# Side-chain edits in a minibinder against S-adenosylmethionine decarboxylase

The target is S-adenosylmethionine decarboxylase, an enzyme of polyamine biosynthesis, from the Patescibacteria group; the sequence may represent a single domain. The site considered here comprises the N-terminal helical region, an adjoining loop, and a helix and strand near the C-terminus.

Target sequence: MEEKSALREVFHNSVLDTLTQSDAGLRQEYKEKQAWGLLASIDLHQCNREAITSPEKIRQFVYELCERIDMTRHGECLIERFGSGDLEGYSMFQFIETSCISAHFDEKVSNAAYIDIFSCKYFDPYQASEFAKEFFGAEDYTMTHVLRK

The starting binder has 68 residues and two helices, and the model cannot place it on the target with confidence.

Starting sequence: MTLAEYRRKRRMIRRYYKKAQRDIREYFKRTGGSDAEEDSELRALRREYIQALRILLERYEEDQRRNQ

Modelled complex:
């Protein structure tokens, strides 16, 4: 499956999804389709290495993110370092009253952060993405979201 | 489509394009493929990107005409 033609197919599918998004806005679509919830998957690229290797920064990110997208944390922010070789890095998990936030940070290969926000309460995934980019000093990001029904 | 929504979608398409460029370059670095093959893939990607931007702009302009 790692053939060269597959590389442009991912781009094509991502663009098609973007072009076909509802013009009424995601909040309105969430309401009209009576969505149960929303998942946002955020891939940050070329992050500041010090930020993604600091549990204190990662915890602060979670606290500030929750304030910005109006989510209430439930319990402790769990941050652990595990994995082997190029997959070793910090992982984070935070229960919120409307589900959870999780992430993995890769400083060994690409200074990337992979952040998932799953909530049964609407939030603005673009606001979340822009904040995450700024907080971790990422050069750019890609993001995918899914209405849960 | 509002101007803000148009700009947001344009920004996302550009980000997907930049990621795809990196993916193509890494593929050829990893596999040792020819510079000509890599350049061909990058040119094809650029054509697809330009077409995506054209489609987005045409949709935005159509909406503006309907609102006139």
């Amino acid at each position: 499956m790692e053939e060269k033609s597959a590389l442009r197919e991912v781009f094509h599918n991502s663009v098609l999804d973007t072009l076909t998004q509802s013009d009424a806005g995601l909040r309105q679509e969430y309401k009209e389709k009576q969505a149960w919830g929303l998942l946002a998957s955020i891939d940050l690229h070329q992050c500041n290495r010090e930020a993604i290797t600091s549990p204190e920064k990662i915890r602060q990110f979670v606290y500030e993110l929750c304030e910005r997208i109006d989510m209430t944390r439930h319990g402790e922010c769990l941050i652990e370092r595990f994995g082997s070789g190029d997959l070793e890095g910090y992982s984070m998990f935070q229960f919120i009253e409307t589900s959870c936030i999780s992430a993995h940070f890769d400083e060994k290969v690409s200074n990337a952060a992979y952040i998932d926000i799953f909530s049964c309460k609407y939030f603005d995934p673009y606001q979340a993405s822009e904040f995450a980019k700024e907080f971790f000093g990422a050069e750019d990001y890609t993001m995918t979201h899914v209405l849960r029904k | 489509m509002t101007l803000a929504e148009y700009r947001r979608k344009r920004r996302m398409i550009r980000r997907y394009y930049k990621k795809a460029q990196r993916d193509i370059r890494e593929y050829f670095k990893r596999t040792g493929g020819s510079d000509a093959e890599e350049d061909s893939e990058l040119r094809a990607l650029r054509r697809e990107y330009i077409q995506a931007l054209r489609i987005l702009l045409e949709r935005y302009e159509e909406d503006q005409r309907r609102n006139q």

Binding was never measured, and every structure and outcome below is a computational prediction.

## 1. Glu5→Asn/Ala44→Thr/Tyr49→Leu

The binder with Glu5→Asn/Ala44→Thr/Tyr49→Leu should bind about as avidly as the starting design. The edits remove a charge from helix 1 and alter two side chains on helix 2, but neither sequence docks reliably. They are not kept.

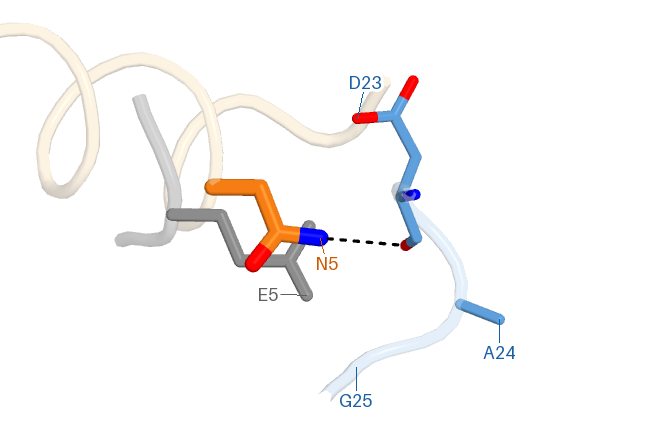
Glu5→Asn near target Asp23, Ala24 and Gly25, with the old side chain gray, the new one orange and target residues blue. These views use one predicted model apiece and draw its polar contacts as dashes; the text goes by what most predictions agree on, which may be fewer bonds.

## 2. Met12→Lys

Met12→Lys is predicted to make the binder's hold neither tighter nor looser. Helix 1 gains a positive charge, yet the binding mode remains undefined, and the starting design stands.

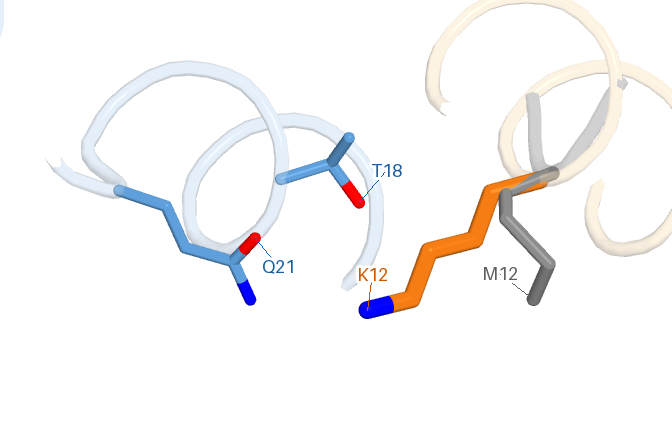
Met12→Lys near target Thr18 and Gln21, with the old binder laid onto the new pose.

## 3. Tyr16→Leu/Arg59→Met

Tyr16→Leu/Arg59→Met is computed to be favorable, and a well-defined complex appears. Leu16 on helix 1 rests against target Phe11, Ser14 and Val15, while Met59 on helix 2 meets target Leu19. Both new side chains are nonpolar and plausibly suit this largely hydrophobic face, although their contributions cannot be separated. Both are carried forward.

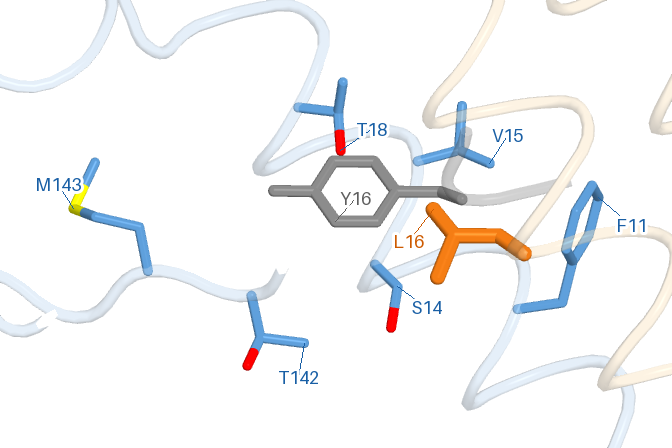
Tyr16→Leu with target Phe11, Ser14, Val15 and Thr18.

## 4. Leu45→Ile/Tyr49→Asp/Leu56→Phe

After Leu45→Ile/Tyr49→Asp/Leu56→Phe, the binder is expected to bind more loosely than the best design so far. In that design, Leu45 touches target Arg8 and Phe11, Tyr49 also touches that phenylalanine, and Leu56 covers target Leu19. The variant no longer docks reliably and is discarded. A carboxylate beside the aromatic ring may be responsible, as may the altered shapes of the other two side chains.

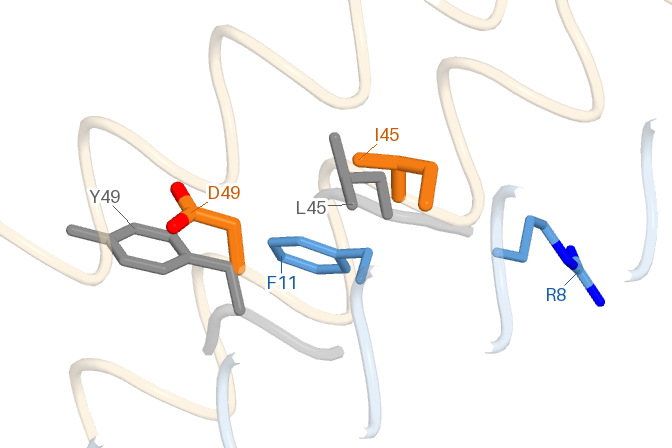
Leu45→Ile and Tyr49→Asp with target Arg8 and Phe11.

## 5. Glu5→Gln/Leu16→Glu/Ala44→Arg

The binder with Glu5→Gln/Leu16→Glu/Ala44→Arg should bind less avidly than the best design so far, and its placement becomes uncertain. Glu5 only grazes the target loop, but the other edits put a charge where Leu16 meets target Phe11 and Val15, and an arginine where Ala44 meets target Arg8. Charge burial and repulsion are both possible causes. None of the edits is retained.

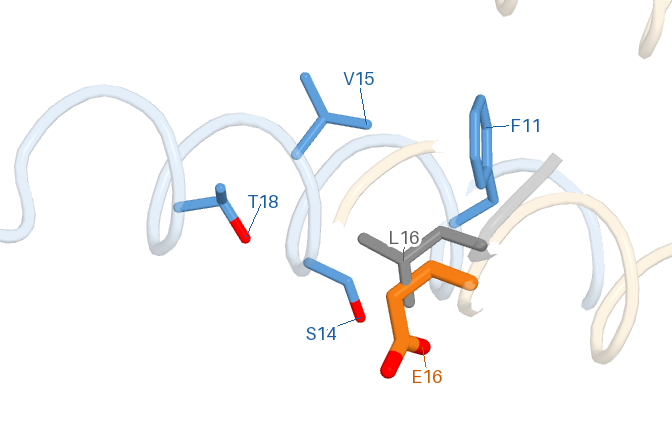
Leu16→Glu with target Phe11, Ser14, Val15 and Thr18.

## 6. Tyr27→Glu

Tyr27→Glu leaves the predicted hold about the same and is not adopted. On helix 1, the tyrosine lies against target Glu3 and Lys4, whereas the glutamate touches target Lys4 and Leu7. Binder Arg30 loses its salt bridge to target Glu3, while binder Glu5 gains a hydrogen bond to the backbone of target Asp23. Neither the ring nor that bridge appears essential.

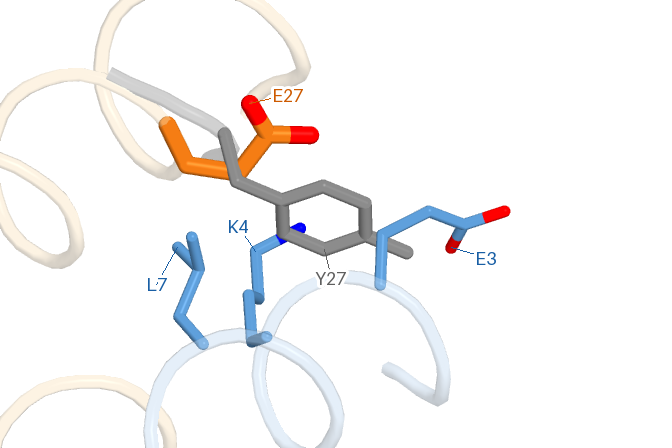
Tyr27→Glu with target Glu3, Lys4 and Leu7.

## 7. Arg8→His/Tyr17→Met

Arg8→His/Tyr17→Met is modelled as strongly unfavorable and is dropped. Before the edits, binder Arg8 reaches target Tyr126 and Glu130, and Tyr17 sits against target Phe11; afterwards there is no dependable complex. Histidine is shorter than arginine and mostly uncharged, and methionine lacks an aromatic ring, so either loss could matter.

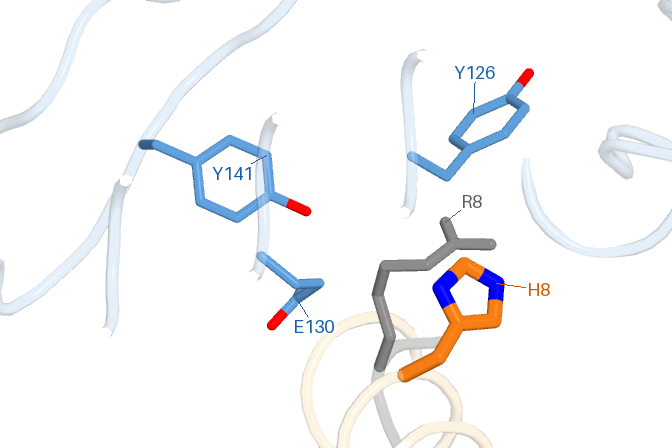
Arg8→His near target Tyr126, Glu130 and Tyr141, with the variant laid onto the earlier design's pose.

## 8. Tyr27→Glu/Glu48→Asp/Arg66→Ala

After Tyr27→Glu/Glu48→Asp/Arg66→Ala, the binder is predicted to bind much as before. Glu27 again touches target Lys4 and Leu7. On helix 2, the shorter Asp48 keeps the salt bridge to target Arg8 and adds a hydrogen bond to target His12, while position 66 has no lasting contact in either form. Gains and losses across the interface seem to balance, and the edits are set aside.

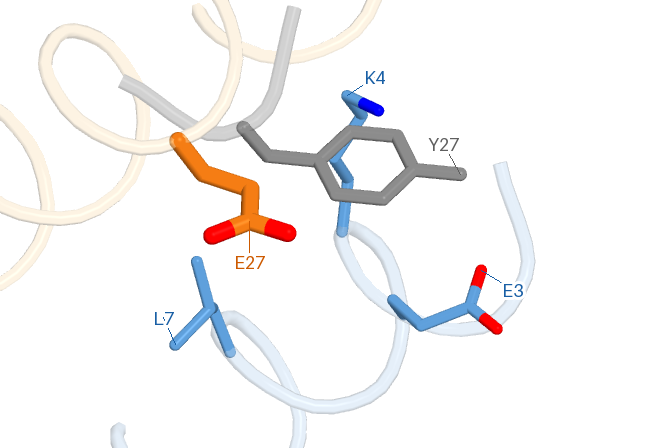
Tyr27→Glu with target Glu3, Lys4 and Leu7.

## 9. Asp23→Gln

The binder with Asp23→Gln should bind about as avidly as the best design so far. Both side chains lean on target Leu7 from helix 1, suggesting that this contact needs no charge. Binder Arg15 loses its salt bridge to target Asp140 without evident cost. The aspartate stays.

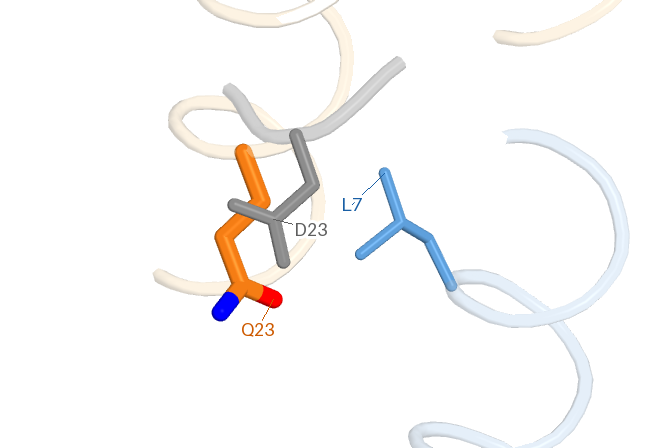
Asp23→Gln on the binder, with target Leu7.

## 10. Glu48→Asp/Ile55→Thr

Glu48→Asp/Ile55→Thr neither tightens nor loosens the computed hold. Asp48 again keeps the bridge to target Arg8 and gains a hydrogen bond to target His12. Position 55 only brushes target Leu19 with either side chain, which may explain why a polar residue is tolerated. Neither edit is kept.

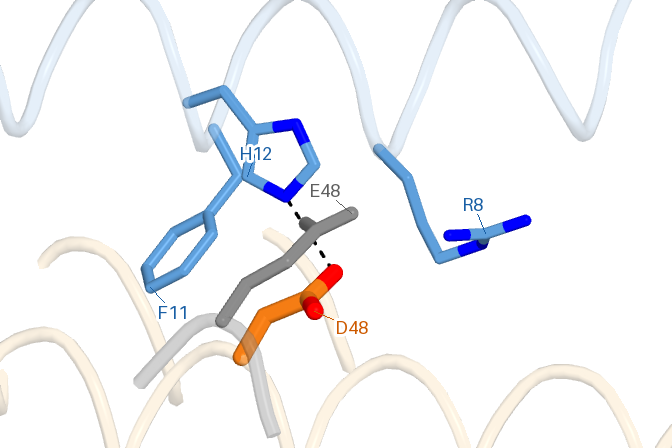
Glu48→Asp with target Arg8, Phe11 and His12.

## 11. Met12→Lys/Glu48→Asp/Ala52→Tyr

Met12→Lys/Glu48→Asp/Ala52→Tyr is predicted to be favorable, and all three edits are carried forward. Ala52 on helix 2 scarcely reaches target Val15 and Leu19, whereas Tyr52 spreads over target Phe11, His12, Val15 and Leu19 and hydrogen-bonds to the histidine. Asp48 also bonds to that histidine, giving up target Arg8.

On helix 1, Lys12 keeps the methionine's contact with target Thr18 and adds a salt bridge to target Asp140 and a hydrogen bond to the backbone of target Tyr141. Binder Arg15 gains a bridge to target Glu130. Since Asp48 brought no gain in earlier combinations, the tyrosine and lysine are the likelier contributors, but neither is isolated here.

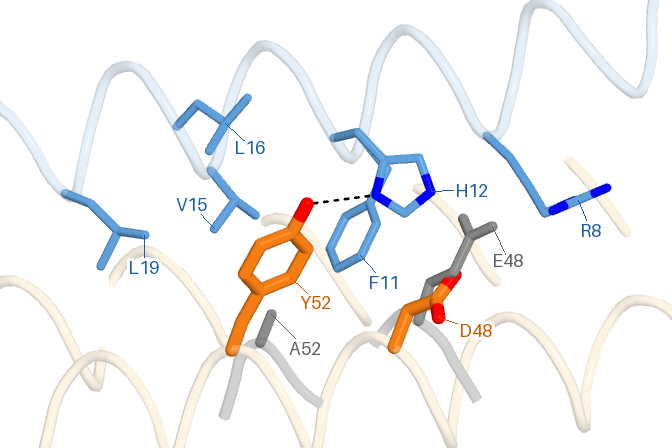
Ala52→Tyr and Glu48→Asp with target Arg8, Phe11, His12, Val15 and Leu19.

## 12. Ala20→Arg/Arg30→Gln

After Ala20→Arg/Arg30→Gln, the binder is expected to bind far more loosely, and the variant is discarded. Arg20 keeps the alanine's contact with target Phe11 and bonds to the backbone of target Leu7, while Gln30 forfeits the bridge to target Glu3. Farther along helix 1, Lys12 and Arg15 lose their bridges to target Asp140 and Glu130. Losing the Glu3 bridge was tolerated earlier, so the bulk at position 20 may be shifting the helix.

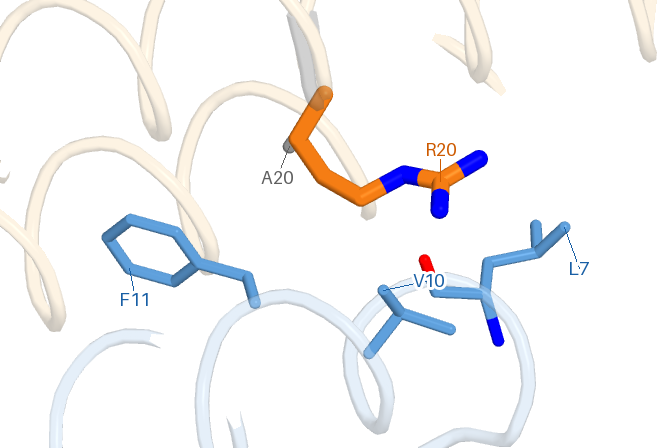
Ala20→Arg with target Leu7, Val10 and Phe11, with the old binder laid onto the new pose.

## 13. Lys9→Met

The binder with Lys9→Met should bind less avidly than the best design so far. Lys9 on helix 1 hydrogen-bonds to the backbone of target Leu19 and Gln21. Methionine touches target Thr18, Leu19 and Ser22 but has no amino group to make those bonds. The bridges from binder Lys12 and Arg15 to target Asp140 and Glu130 also disappear, suggesting that Lys9 helps position its neighbors. The lysine stays.

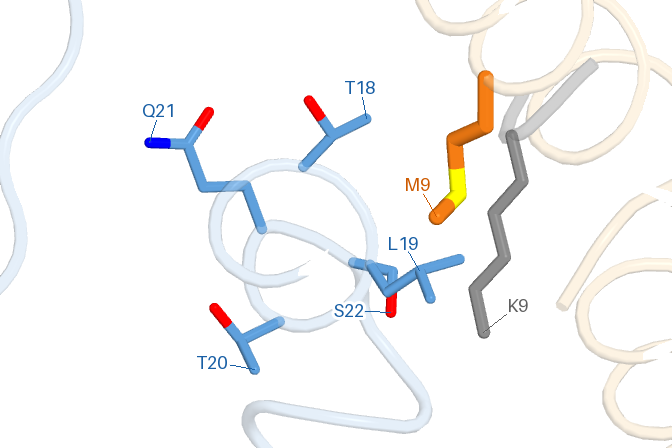
Lys9→Met with target Thr18, Leu19, Gln21 and Ser22.

## 14. Lys19→Arg

Lys19→Arg makes the predicted hold far tighter and is carried forward. Neither side chain at this helix 1 position contacts the target consistently. Elsewhere, binder Phe28 gains contact with target Lys4, binder Glu5 approaches the like-charged target Asp23, and binder Arg11 loses a bridge to target Glu130. These contacts do not explain so large a gain.

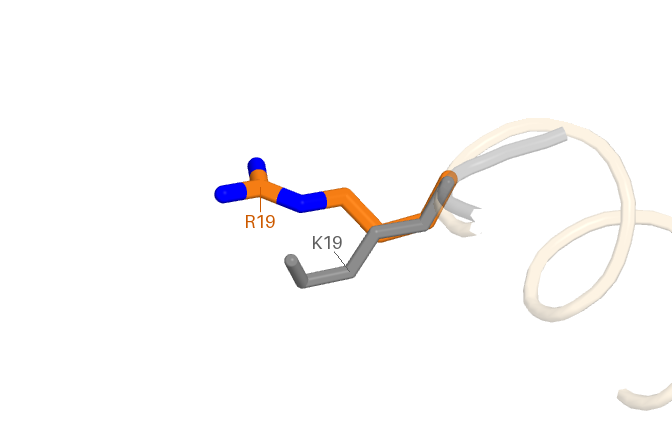
Lys19→Arg, with no target residue close enough to be drawn.

## 15. Arg8→Leu/Leu56→Asp

Arg8→Leu/Leu56→Asp is computed to be strongly unfavorable and is dropped. Binder Leu8 still touches target Glu130 but loses the arginine's hydrogen bond to target Gln21 and its contact with target Tyr126. Asp56 brings a charge against target Leu19, replacing a nonpolar pairing, and binder Lys12 detaches from target Asp140 and Tyr141. Both edits appear mismatched to their surroundings, and the blame cannot be divided.

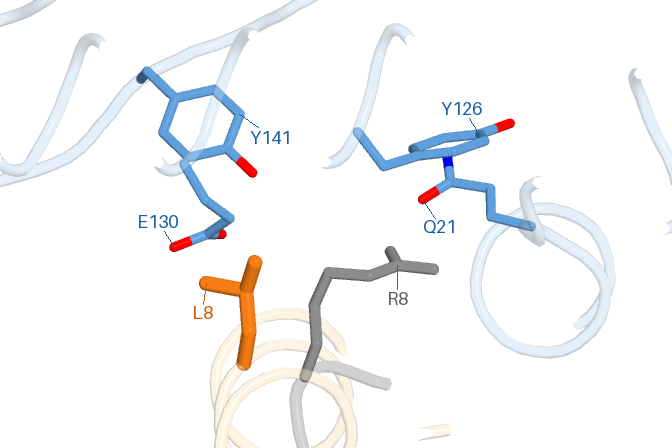
Arg8→Leu with target Gln21, Tyr126, Glu130 and Tyr141.

## 16. Arg11→Ala

After Arg11→Ala, the binder is predicted to bind more tightly, and the edit is kept. Arg11 on helix 1 only skims target Glu130, and the alanine makes no regular contact. Binder Arg8 gains a salt bridge to target Asp23, while binder Lys9 keeps one of its two backbone bonds. Removing a little-used arginine from a crowded basic stretch may let its neighbors settle more favorably.

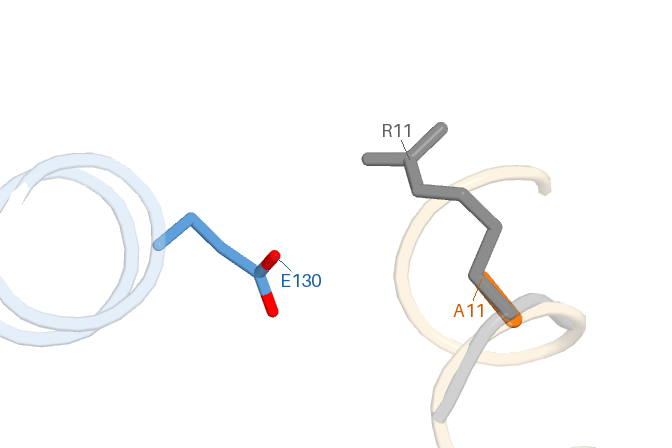
Arg11→Ala with target Glu130.

## 17. Tyr27→Glu

The binder with Tyr27→Glu should bind about as avidly as the best design so far. The side chain again trades target Glu3 for Leu7 while staying on target Lys4, and binder Arg30 again loses its bridge. New contacts from binder Ile24, Ala44 and Leu45 may compensate. The tyrosine is retained.

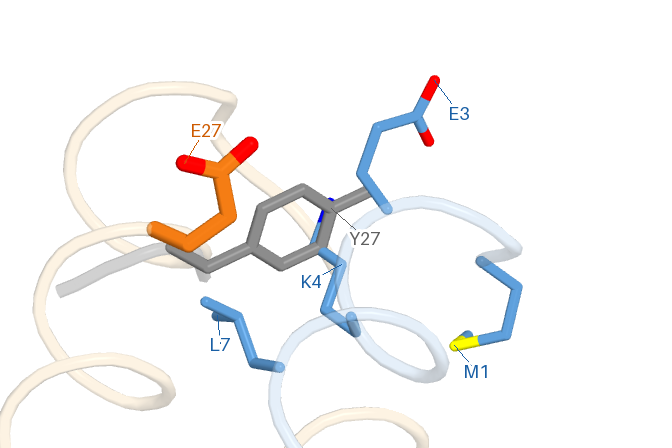
Tyr27→Glu with target Met1, Glu3, Lys4 and Leu7.

## 18. Glu5→Ile/Ile13→Lys/Arg15→Thr

Glu5→Ile/Ile13→Lys/Arg15→Thr makes the modelled hold far looser, and reliable docking is lost. In the best design so far, Glu5 bonds to the backbone of target Asp23, Ile13 covers target Val15 and Leu19, and Arg15 bridges target Glu130 and Asp140. The variant removes polar anchors and adds a charge at a hydrophobic contact, any of which could contribute. It is not adopted.

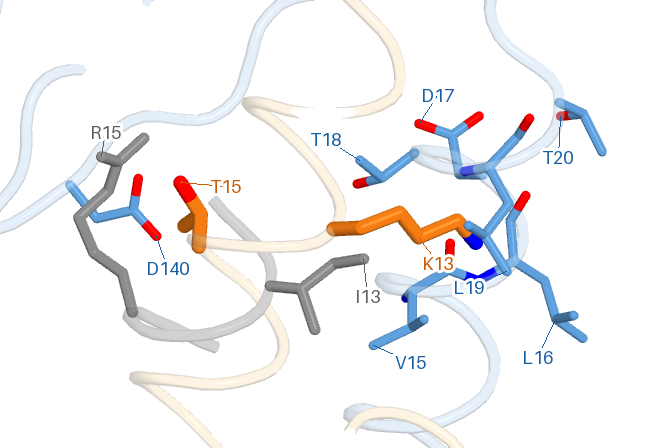
Arg15→Thr and Ile13→Lys near target Val15, Thr18, Leu19 and Asp140, with the variant laid onto the earlier design's pose.

## The best design and the preferences of the target

The best design overall is variant 16, which carries Arg11→Ala/Met12→Lys/Tyr16→Leu/Lys19→Arg/Glu48→Asp/Ala52→Tyr/Arg59→Met. It is predicted to bind far better than the starting design, through a confidently modelled interface.

Final sequence: MTLAEYRRKRAKIRRLYKRAQRDIREYFKRTGGSDAEEDSELRALRRDYIQYLRILLEMYEEDQRRNQ

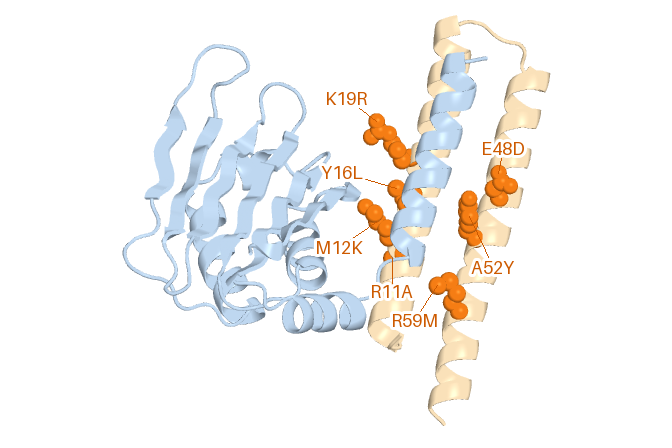
The final complex, with the target pale blue, the binder pale orange and side chains that differ from the start as orange spheres.

The predictions favor nonpolar cover over target Phe11, Val15 and Leu19, supplied by binder Ile13, Leu16, Tyr17, Leu45, Tyr52, Leu56 and Met59, with a small alanine at position 20. At the edge of this patch, binder Tyr52 and Asp48 hydrogen-bond to target His12.

They also favor long basic side chains at binder positions 8, 9, 12 and 15, which reach target Asp23, Glu130 and Asp140 and the backbone of target Gln21 and Tyr141. Arginine at binder position 19 and alanine at 11 are preferred, apparently for indirect reasons, while binder positions 23, 27, 55 and 66 accept the substitutions tried.

The changes to avoid, judged mostly from combined edits, are new charges against the hydrophobic patch, bulk at binder position 20, and loss of the basic side chains that anchor helix 1.